The target was UPF0235 protein CVU30_06010, from Betaproteobacteria: MATPCPTNSYLRVEATGAVTVSVHVVPNASRTEADGLHDGALRVRLHAPPVDGKANEAVAAWLADTLKVRRSEVALIRGQTSRRKQLRVTPDAASHAHWDDLVTSGRTKTKP

The starting antibody Fv had heavy (HC) and light (LC) chains, each numbered sequentially: VH: EVQLVQSGAEVKKPGSSVKVSCKASGGTFSNSGISWVRQAPGQGLEWMGAIFISFDATNYAQKFQGRVTITADESTSTAYMELSSLRSEDTAVYYCARLSQTGGYFDYWGQGTLVTVSS VL: NFMLTQPHSVSESPGKTVTISCTRSSGSIGFELVQWYQQRPGSAPTTVIYEDSKRPSGVPDRFSGSIDSSSNSASLTISGLKTEDEADYYCQSYDDSVNSLIFGGGTKLTVL

A model of the two together, with the target as the first chain:
Amino acid sequence: MATPCPTNSYLRVEATGAVTVSVHVVPNASRTEADGLHDGALRVRLHAPPVDGKANEAVAAWLADTLKVRRSEVALIRGQTSRRKQLRVTPDAASHAHWDDLVTSGRTKTKP
Amino acid sequence: EVQLVQSGAEVKKPGSSVKVSCKASGGTFSNSGISWVRQAPGQGLEWMGAIFISFDATNYAQKFQGRVTITADESTSTAYMELSSLRSEDTAVYYCARLSQTGGYFDYWGQGTLVTVSS
Amino acid sequence: NFMLTQPHSVSESPGKTVTISCTRSSGSIGFELVQWYQQRPGSAPTTVIYEDSKRPSGVPDRFSGSIDSSSNSASLTISGLKTEDEADYYCQSYDDSVNSLIFGGGTKLTVL
């Protein structure tokens, strides 16, 4: 079920209706997952080598899967060679993306 | 059927403010992006800003930053654009337009509101 | 910041074909999608082309849009011109650097 896009430090709504997601990637992780924030960006640990093409594809695919949108609706628009990356979700996909799933995955887990 | 109905024409003095309303009927208001676009007599279209209601996000063109305020009232399905410190150059027809949910274009436009700024 | 430049006016006879250009001043025309709007005298604009070449429902297929990367421009082509096509036409794109929609200056089409 699609949910409204919440406003936060790593989600920006463009004048077109697209949504930019700011991420900070940490490559060479044992699994791909969101893990809190880094300087306002969503920190994403990637099960991918620190080779630009592989890391870029891994984070885009992960975001698409998390939002339950088609991979073709997610584009890396900035940070091809940087740990700080910006991905754009198309206007159509943003209107039905599962934003709550992304926000939940990005929370720092509470330790019992 | 989606319709955008704007408030009526206004005549304003320089230095004052105007607040134009844009009431939406049909369709889902809360998932909408509403832009404001103006057109001076004999001139082209000029984007002023937008509100994305469910995101509670506003975007303003740099030219209007500090003078324009765009708001929405979900309970009445109405968007508003307020322009302050009016000048004669602000004489224009002001349109609201809704962003299509399937693409990045405006699928519905209001009828326009003429705002005349004269002393 | 970029500008979209259109010819001020074009004219052509009924039944003929006209092309209206929209040239981007800096950065590639292909970086952002282009929309085209028609505005008849005394009326609000309506969309005739979106996402470079797509037509909204109800827009006849004699309206087409295209992108030419070599001239860094978008084009609106109207074939089988009818007198009802006499209107102002605006291209529009998005400037990511200032998160703003940008309109071209407009083209007055006269059908003689």

Every structure and every effect of a mutation described here was inferred from a computer prediction, not measured.

## Candidate 1

HC Phe55 to Tyr, with LC Asn99 to Lys, was strongly disfavored by the calculation. In the starting design, our first reference, Phe55 lay against target Cys5 and Val13, and Asn99 hydrogen-bonded to the target's Ala15 backbone. The candidate could not be placed reliably, leaving no new contacts to examine.

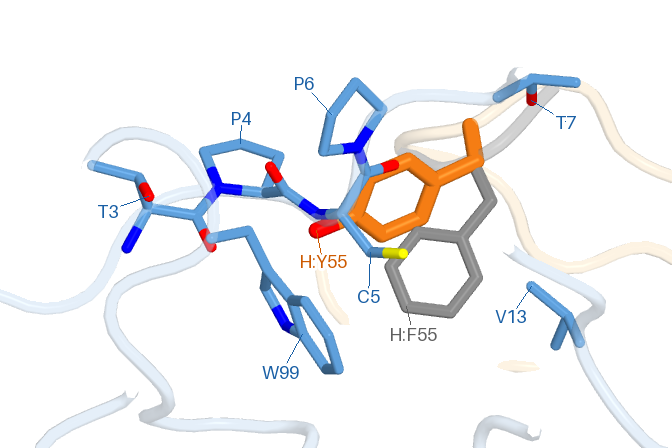
HC Phe55 to Tyr overlaid on the reference pose, with the old side chain gray, the new one orange and target residues, including Cys5 and Val13, blue. Throughout, dashed lines are the polar contacts of just the one model drawn; the text goes by what most predictions agree on, which may be fewer bonds.

## Candidate 2

Next came HC Thr102 to Arg and LC Ser100 to Gly, which the calculation heavily disfavored. The original residues only grazed target Asp92 and Ala15, respectively, so their contacts did not explain why no dependable pose emerged.

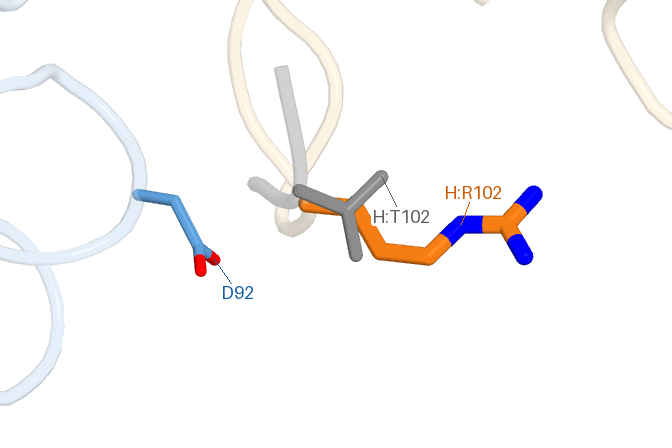
HC Thr102 to Arg overlaid on the reference pose, near target Asp92.

## Candidate 3

HC Phe52 to Ile, with HC Ser54 to Leu, was strongly favored. Ile52 kept target Val13 and Gly17 but gave up Glu14 and Ala15, while position 54 switched from target Pro4 to Ser95. LC Tyr94 and Leu101 also stopped packing against target Ala15.

So why the gain? Neighboring HC Phe55 now reached target Pro4, Val19 and Ala94 as well, suggesting that the two aliphatic residues let the loop settle better. Both were carried into the new reference.

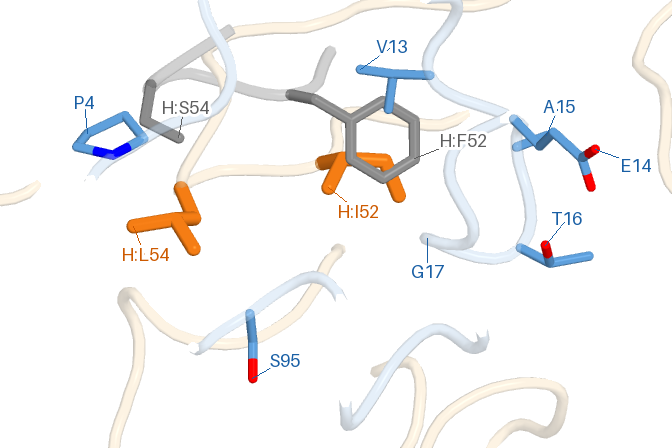
HC Phe52 to Ile and Ser54 to Leu, with target Pro4, Val13, Gly17 and Ser95.

## Candidate 4

The calculation strongly disfavored HC Gln101 to Asp with LC Glu32 to Gly. Position 101 brushed target Asp92 before and after, but glycine lost Glu32's salt bridge to target Arg88. That loss seemed the likelier cause, though placing one acid near another may have contributed.

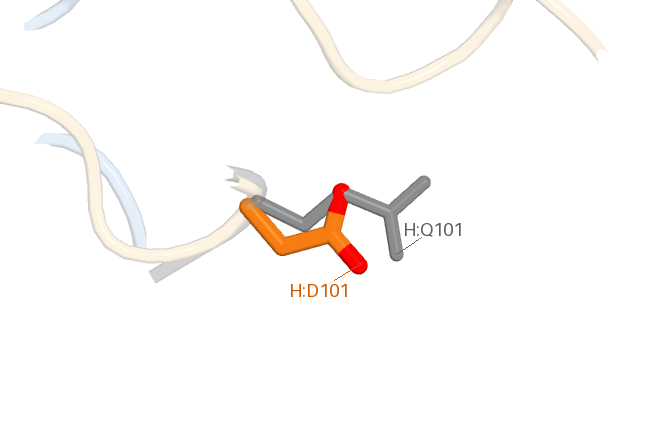
HC Gln101 to Asp, with no target residue close enough to draw.

## Candidate 5

Changing HC Ile52 to Met and HC Ala57 to Gln was sharply disfavored. Both original residues rested on target Val13, and the candidate had no trustworthy pose. Perhaps longer, flexible side chains fitted poorly around that hydrophobic spot.

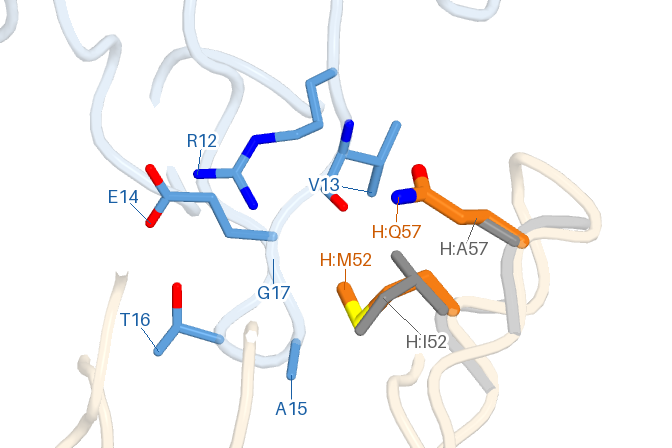
HC Ile52 to Met and Ala57 to Gln overlaid on the reference pose, beside target Val13 and Gly17.

## Candidate 6

With HC Ala50 to Met and HC Ile52 to Val, the design was disfavored by a wide margin. Its placement was uncertain. Methionine may have crowded target Ala15, which alanine had just skimmed, while valine may have been too short to cover target Val13 and Gly17.

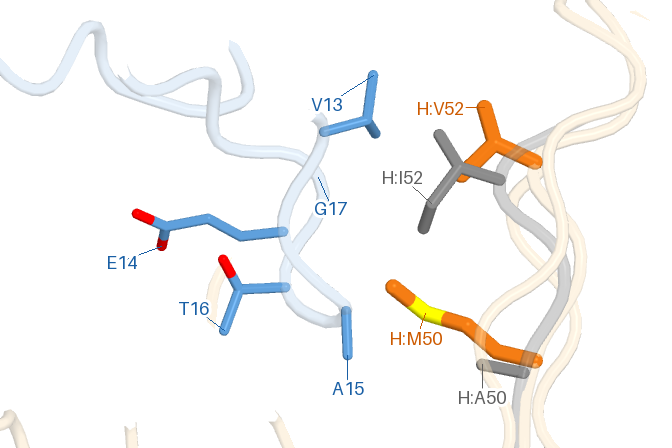
HC Ala50 to Met and Ile52 to Val overlaid on the reference pose, along target Val13 through Gly17.

## Candidate 7

HC Leu54 to Phe, with HC Thr102 to Ala, was neither favored nor disfavored. Phenylalanine met target Ser95 as leucine had, and position 102 remained marginal at target Asp92. Both sites appeared to have some latitude, and the reference stayed unchanged.

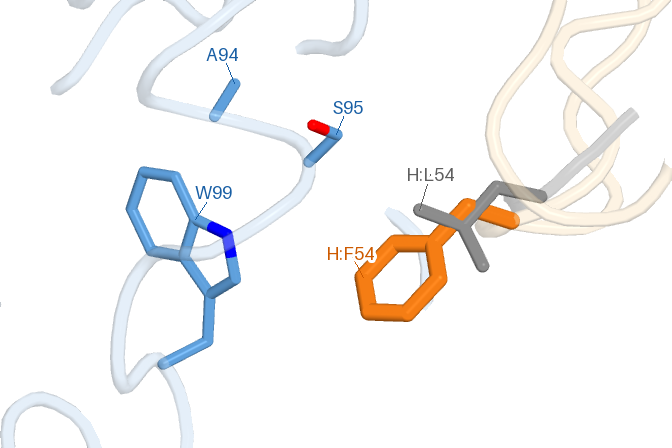
HC Leu54 to Phe, near target Ala94, Ser95 and Trp99.

## Candidate 8

This candidate paired HC Phe55 to Leu with LC Tyr94 to Arg and was strongly disfavored. Phe55 had covered a largely nonpolar target patch of Pro4, Cys5, Val13, Val19 and Ala94, while Tyr94 lay against target Glu14 and Thr16. No convincing pose remained, plausibly because both chains lost a broad aromatic surface.

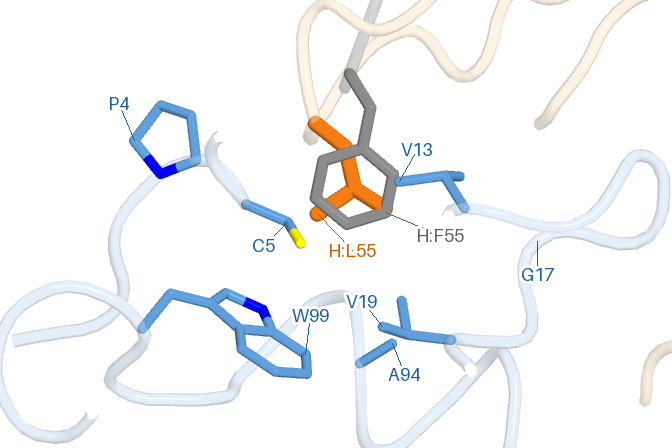
HC Phe55 to Leu, among target Pro4, Cys5, Val13, Val19 and Ala94.

## Candidate 9

HC Asn59 to Val came with HC Leu99 to Ile, and the calculation favored the pair. Valine kept the contact with target Ala15, and LC Leu101 regained its own. Ile99 only skimmed target Ala15 and Thr16, whereas leucine had packed against Thr16. More hydrophobic surroundings may have suited Ala15's methyl group, although neither mutation was tested alone. This became the reference.

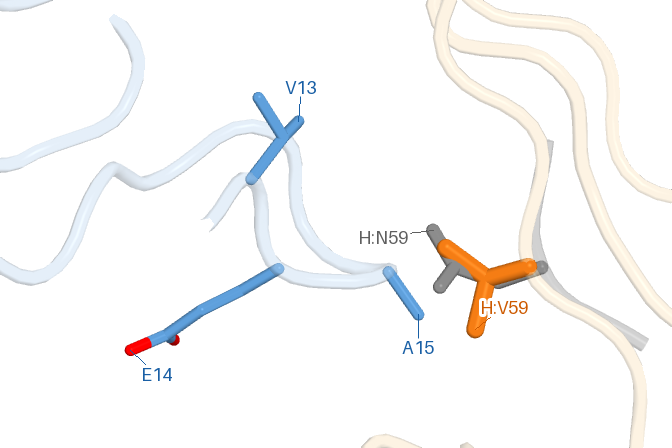
HC Asn59 to Val, beside target Val13, Glu14 and Ala15.

## Candidate 10

HC Phe55 to Leu, this time with HC Val59 to Thr, was disfavored. Leucine retained target Cys5, Val13 and Ala94 but missed Pro4 and Val19, and the more polar threonine made only glancing contact with target Val13 and Ala15. Thinner nonpolar packing was the likely cost.

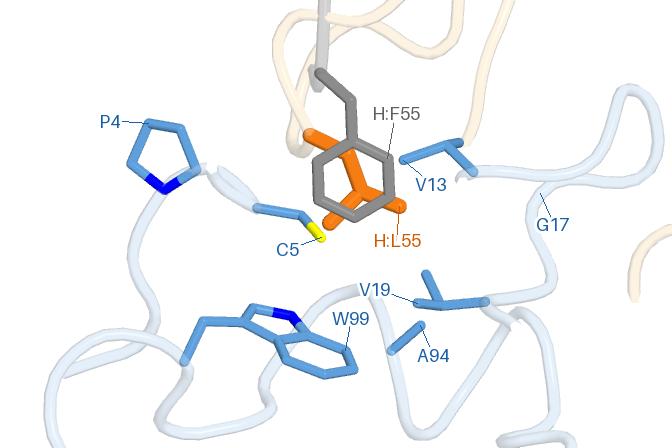
HC Phe55 to Leu, facing target Pro4, Cys5, Val13, Val19 and Ala94.

## Candidate 11

Together, LC Glu32 to Arg and LC Leu101 to Arg were heavily disfavored. Glu32 had paired with target Arg88, and Leu101 had touched target Ala15. Without a reliable pose, we could only suspect repulsion at the first site and a bulky, poorly accommodated charge at the second.

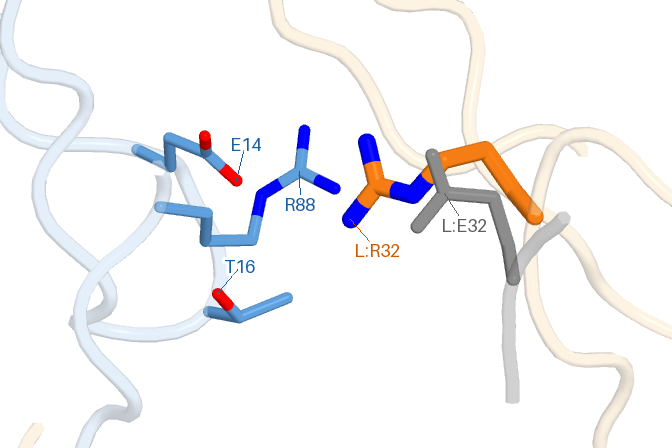
LC Glu32 to Arg, with target Glu14, Thr16 and Arg88.

## Candidate 12

HC Leu54 to Phe, now with LC Tyr94 to Asn, was disfavored by the calculation. Phe54 added target Ala2 and Thr3, whereas Asn94 kept target Thr16 but lost Glu14. LC Asn99 also left Glu14 and gained a hydrogen bond to target Arg12. Since Phe54 had been tolerated in candidate 7, suspicion fell on the missing tyrosine.

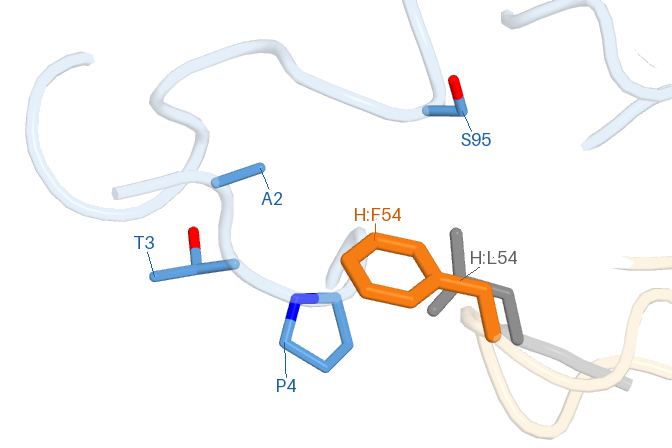
HC Leu54 to Phe, near target Ala2, Thr3, Pro4 and Ser95.

## Candidate 13

Combining HC Ala57 to Leu with HC Gln101 to His gave a disfavored candidate. As in the reference, position 57 met target Val13, and position 101 shared a backbone hydrogen bond with target Asp92. LC Asn99 even added packing against target Arg12, so the contacts left this result unexplained.

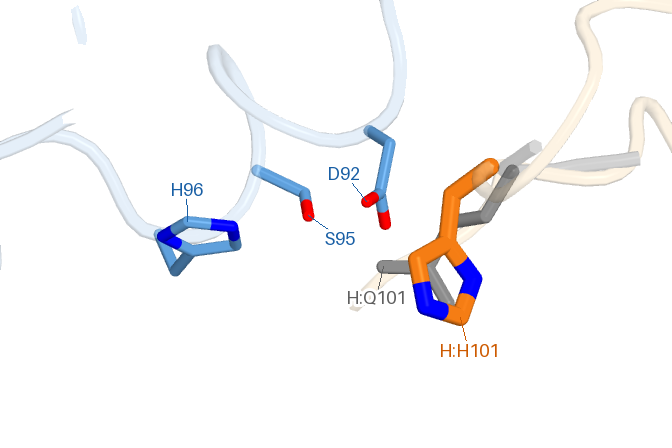
HC Gln101 to His, near target Asp92, Ser95 and His96.

## Candidate 14

HC Phe55 to Tyr, with LC Leu101 to Val, came out disfavored. Tyrosine kept most of the ring's packing and hydrogen-bonded to the target backbone at Ala94 and Ser95. However, the shorter valine scarcely reached target Ala15, and LC Asp96 lost its salt bridges to target Arg12 and Arg88. Those losses apparently outweighed both the new bonds and Asp96's separation from the like-charged target Glu14.

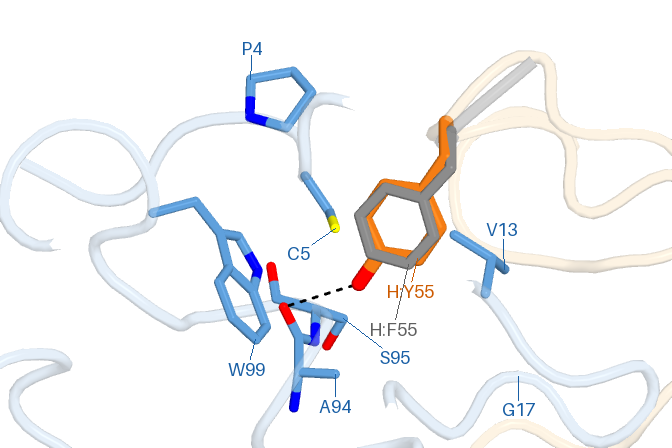
HC Phe55 to Tyr, with target Cys5, Val13, Ala94 and Ser95.

## Candidate 15

Here the mutations were LC Glu32 to Asp and LC Tyr94 to Val, and the calculation strongly disfavored them. Aspartate kept the charge but lost the bridge to target Arg88, suggesting that reach mattered too. Valine lost target Glu14 and hardly met Thr16. HC Ile99 gained packing on Thr16, while LC Asp96 lost a backbone hydrogen bond with target Arg12.

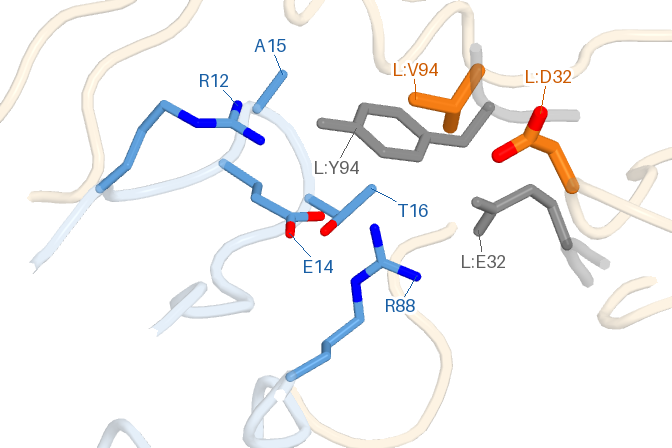
LC Glu32 to Asp and Tyr94 to Val, with target Glu14, Thr16 and Arg88.

## Candidate 16

HC Gln101 to Thr, with LC Asn99 to Phe, was disfavored. Threonine preserved the backbone bond to target Asp92. Phenylalanine leaned on target Arg12 instead of Glu14 and could not replace asparagine's hydrogen bonds to the target's Val13 and Ala15 backbone, probably the main cost. LC Asp96 also lost its backbone bond with Arg12.

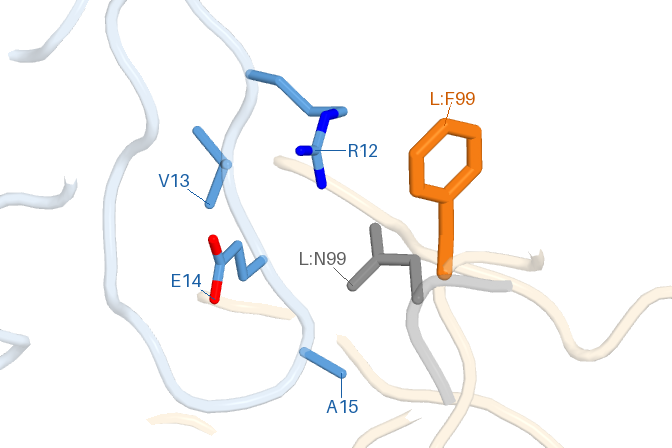
LC Asn99 to Phe, along target Arg12 through Ala15.

## What the predictions favored

Candidate 9 was best overall, carrying HC Phe52 to Ile, Ser54 to Leu, Asn59 to Val and Leu99 to Ile. It was strongly favored over the start, and its interface was predicted with moderate confidence.

Its sequence was: VH: EVQLVQSGAEVKKPGSSVKVSCKASGGTFSNSGISWVRQAPGQGLEWMGAIIILFDATVYAQKFQGRVTITADESTSTAYMELSSLRSEDTAVYYCARISQTGGYFDYWGQGTLVTVSS VL: NFMLTQPHSVSESPGKTVTISCTRSSGSIGFELVQWYQQRPGSAPTTVIYEDSKRPSGVPDRFSGSIDSSSNSASLTISGLKTEDEADYYCQSYDDSVNSLIFGGGTKLTVL

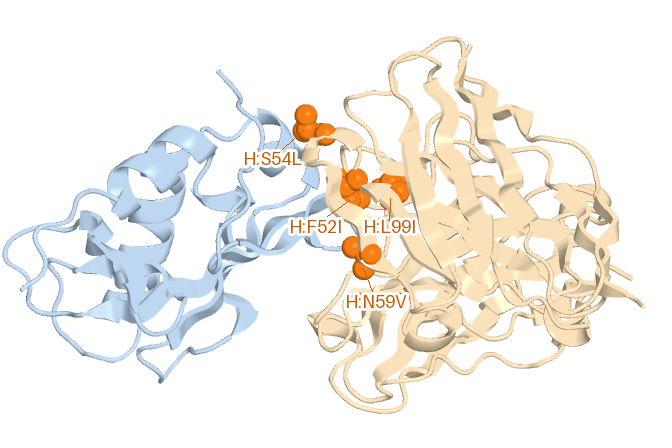
The final complex, with the target pale blue, the binder pale orange and side chains differing from the start as orange spheres.

So what did this target want? Because mutations came in pairs, each position's preference remained an inference. On the HC, the predictions favored fitted hydrophobic packing: Phe55 across the patch around target Cys5 and Val13, Ile52 and a small Ala57 against Val13, Leu or Phe at 54 against target Ser95, and Val59 joining Trp47 at target Ala15.

On the LC, they favored a long acid, Glu32, reaching target Arg88, and Asp96 pairing with target Arg12, Arg78 and Arg88. They also favored Tyr94's ring over target Glu14 and Thr16, Asn99's amide bonding to the target backbone, and Leu101 against target Ala15.

The changes to avoid, by these predictions, were shortening or reversing the acid at LC 32, replacing HC Phe55 or LC Tyr94, and putting bulky or charged side chains at the close contacts around target Val13 and Ala15.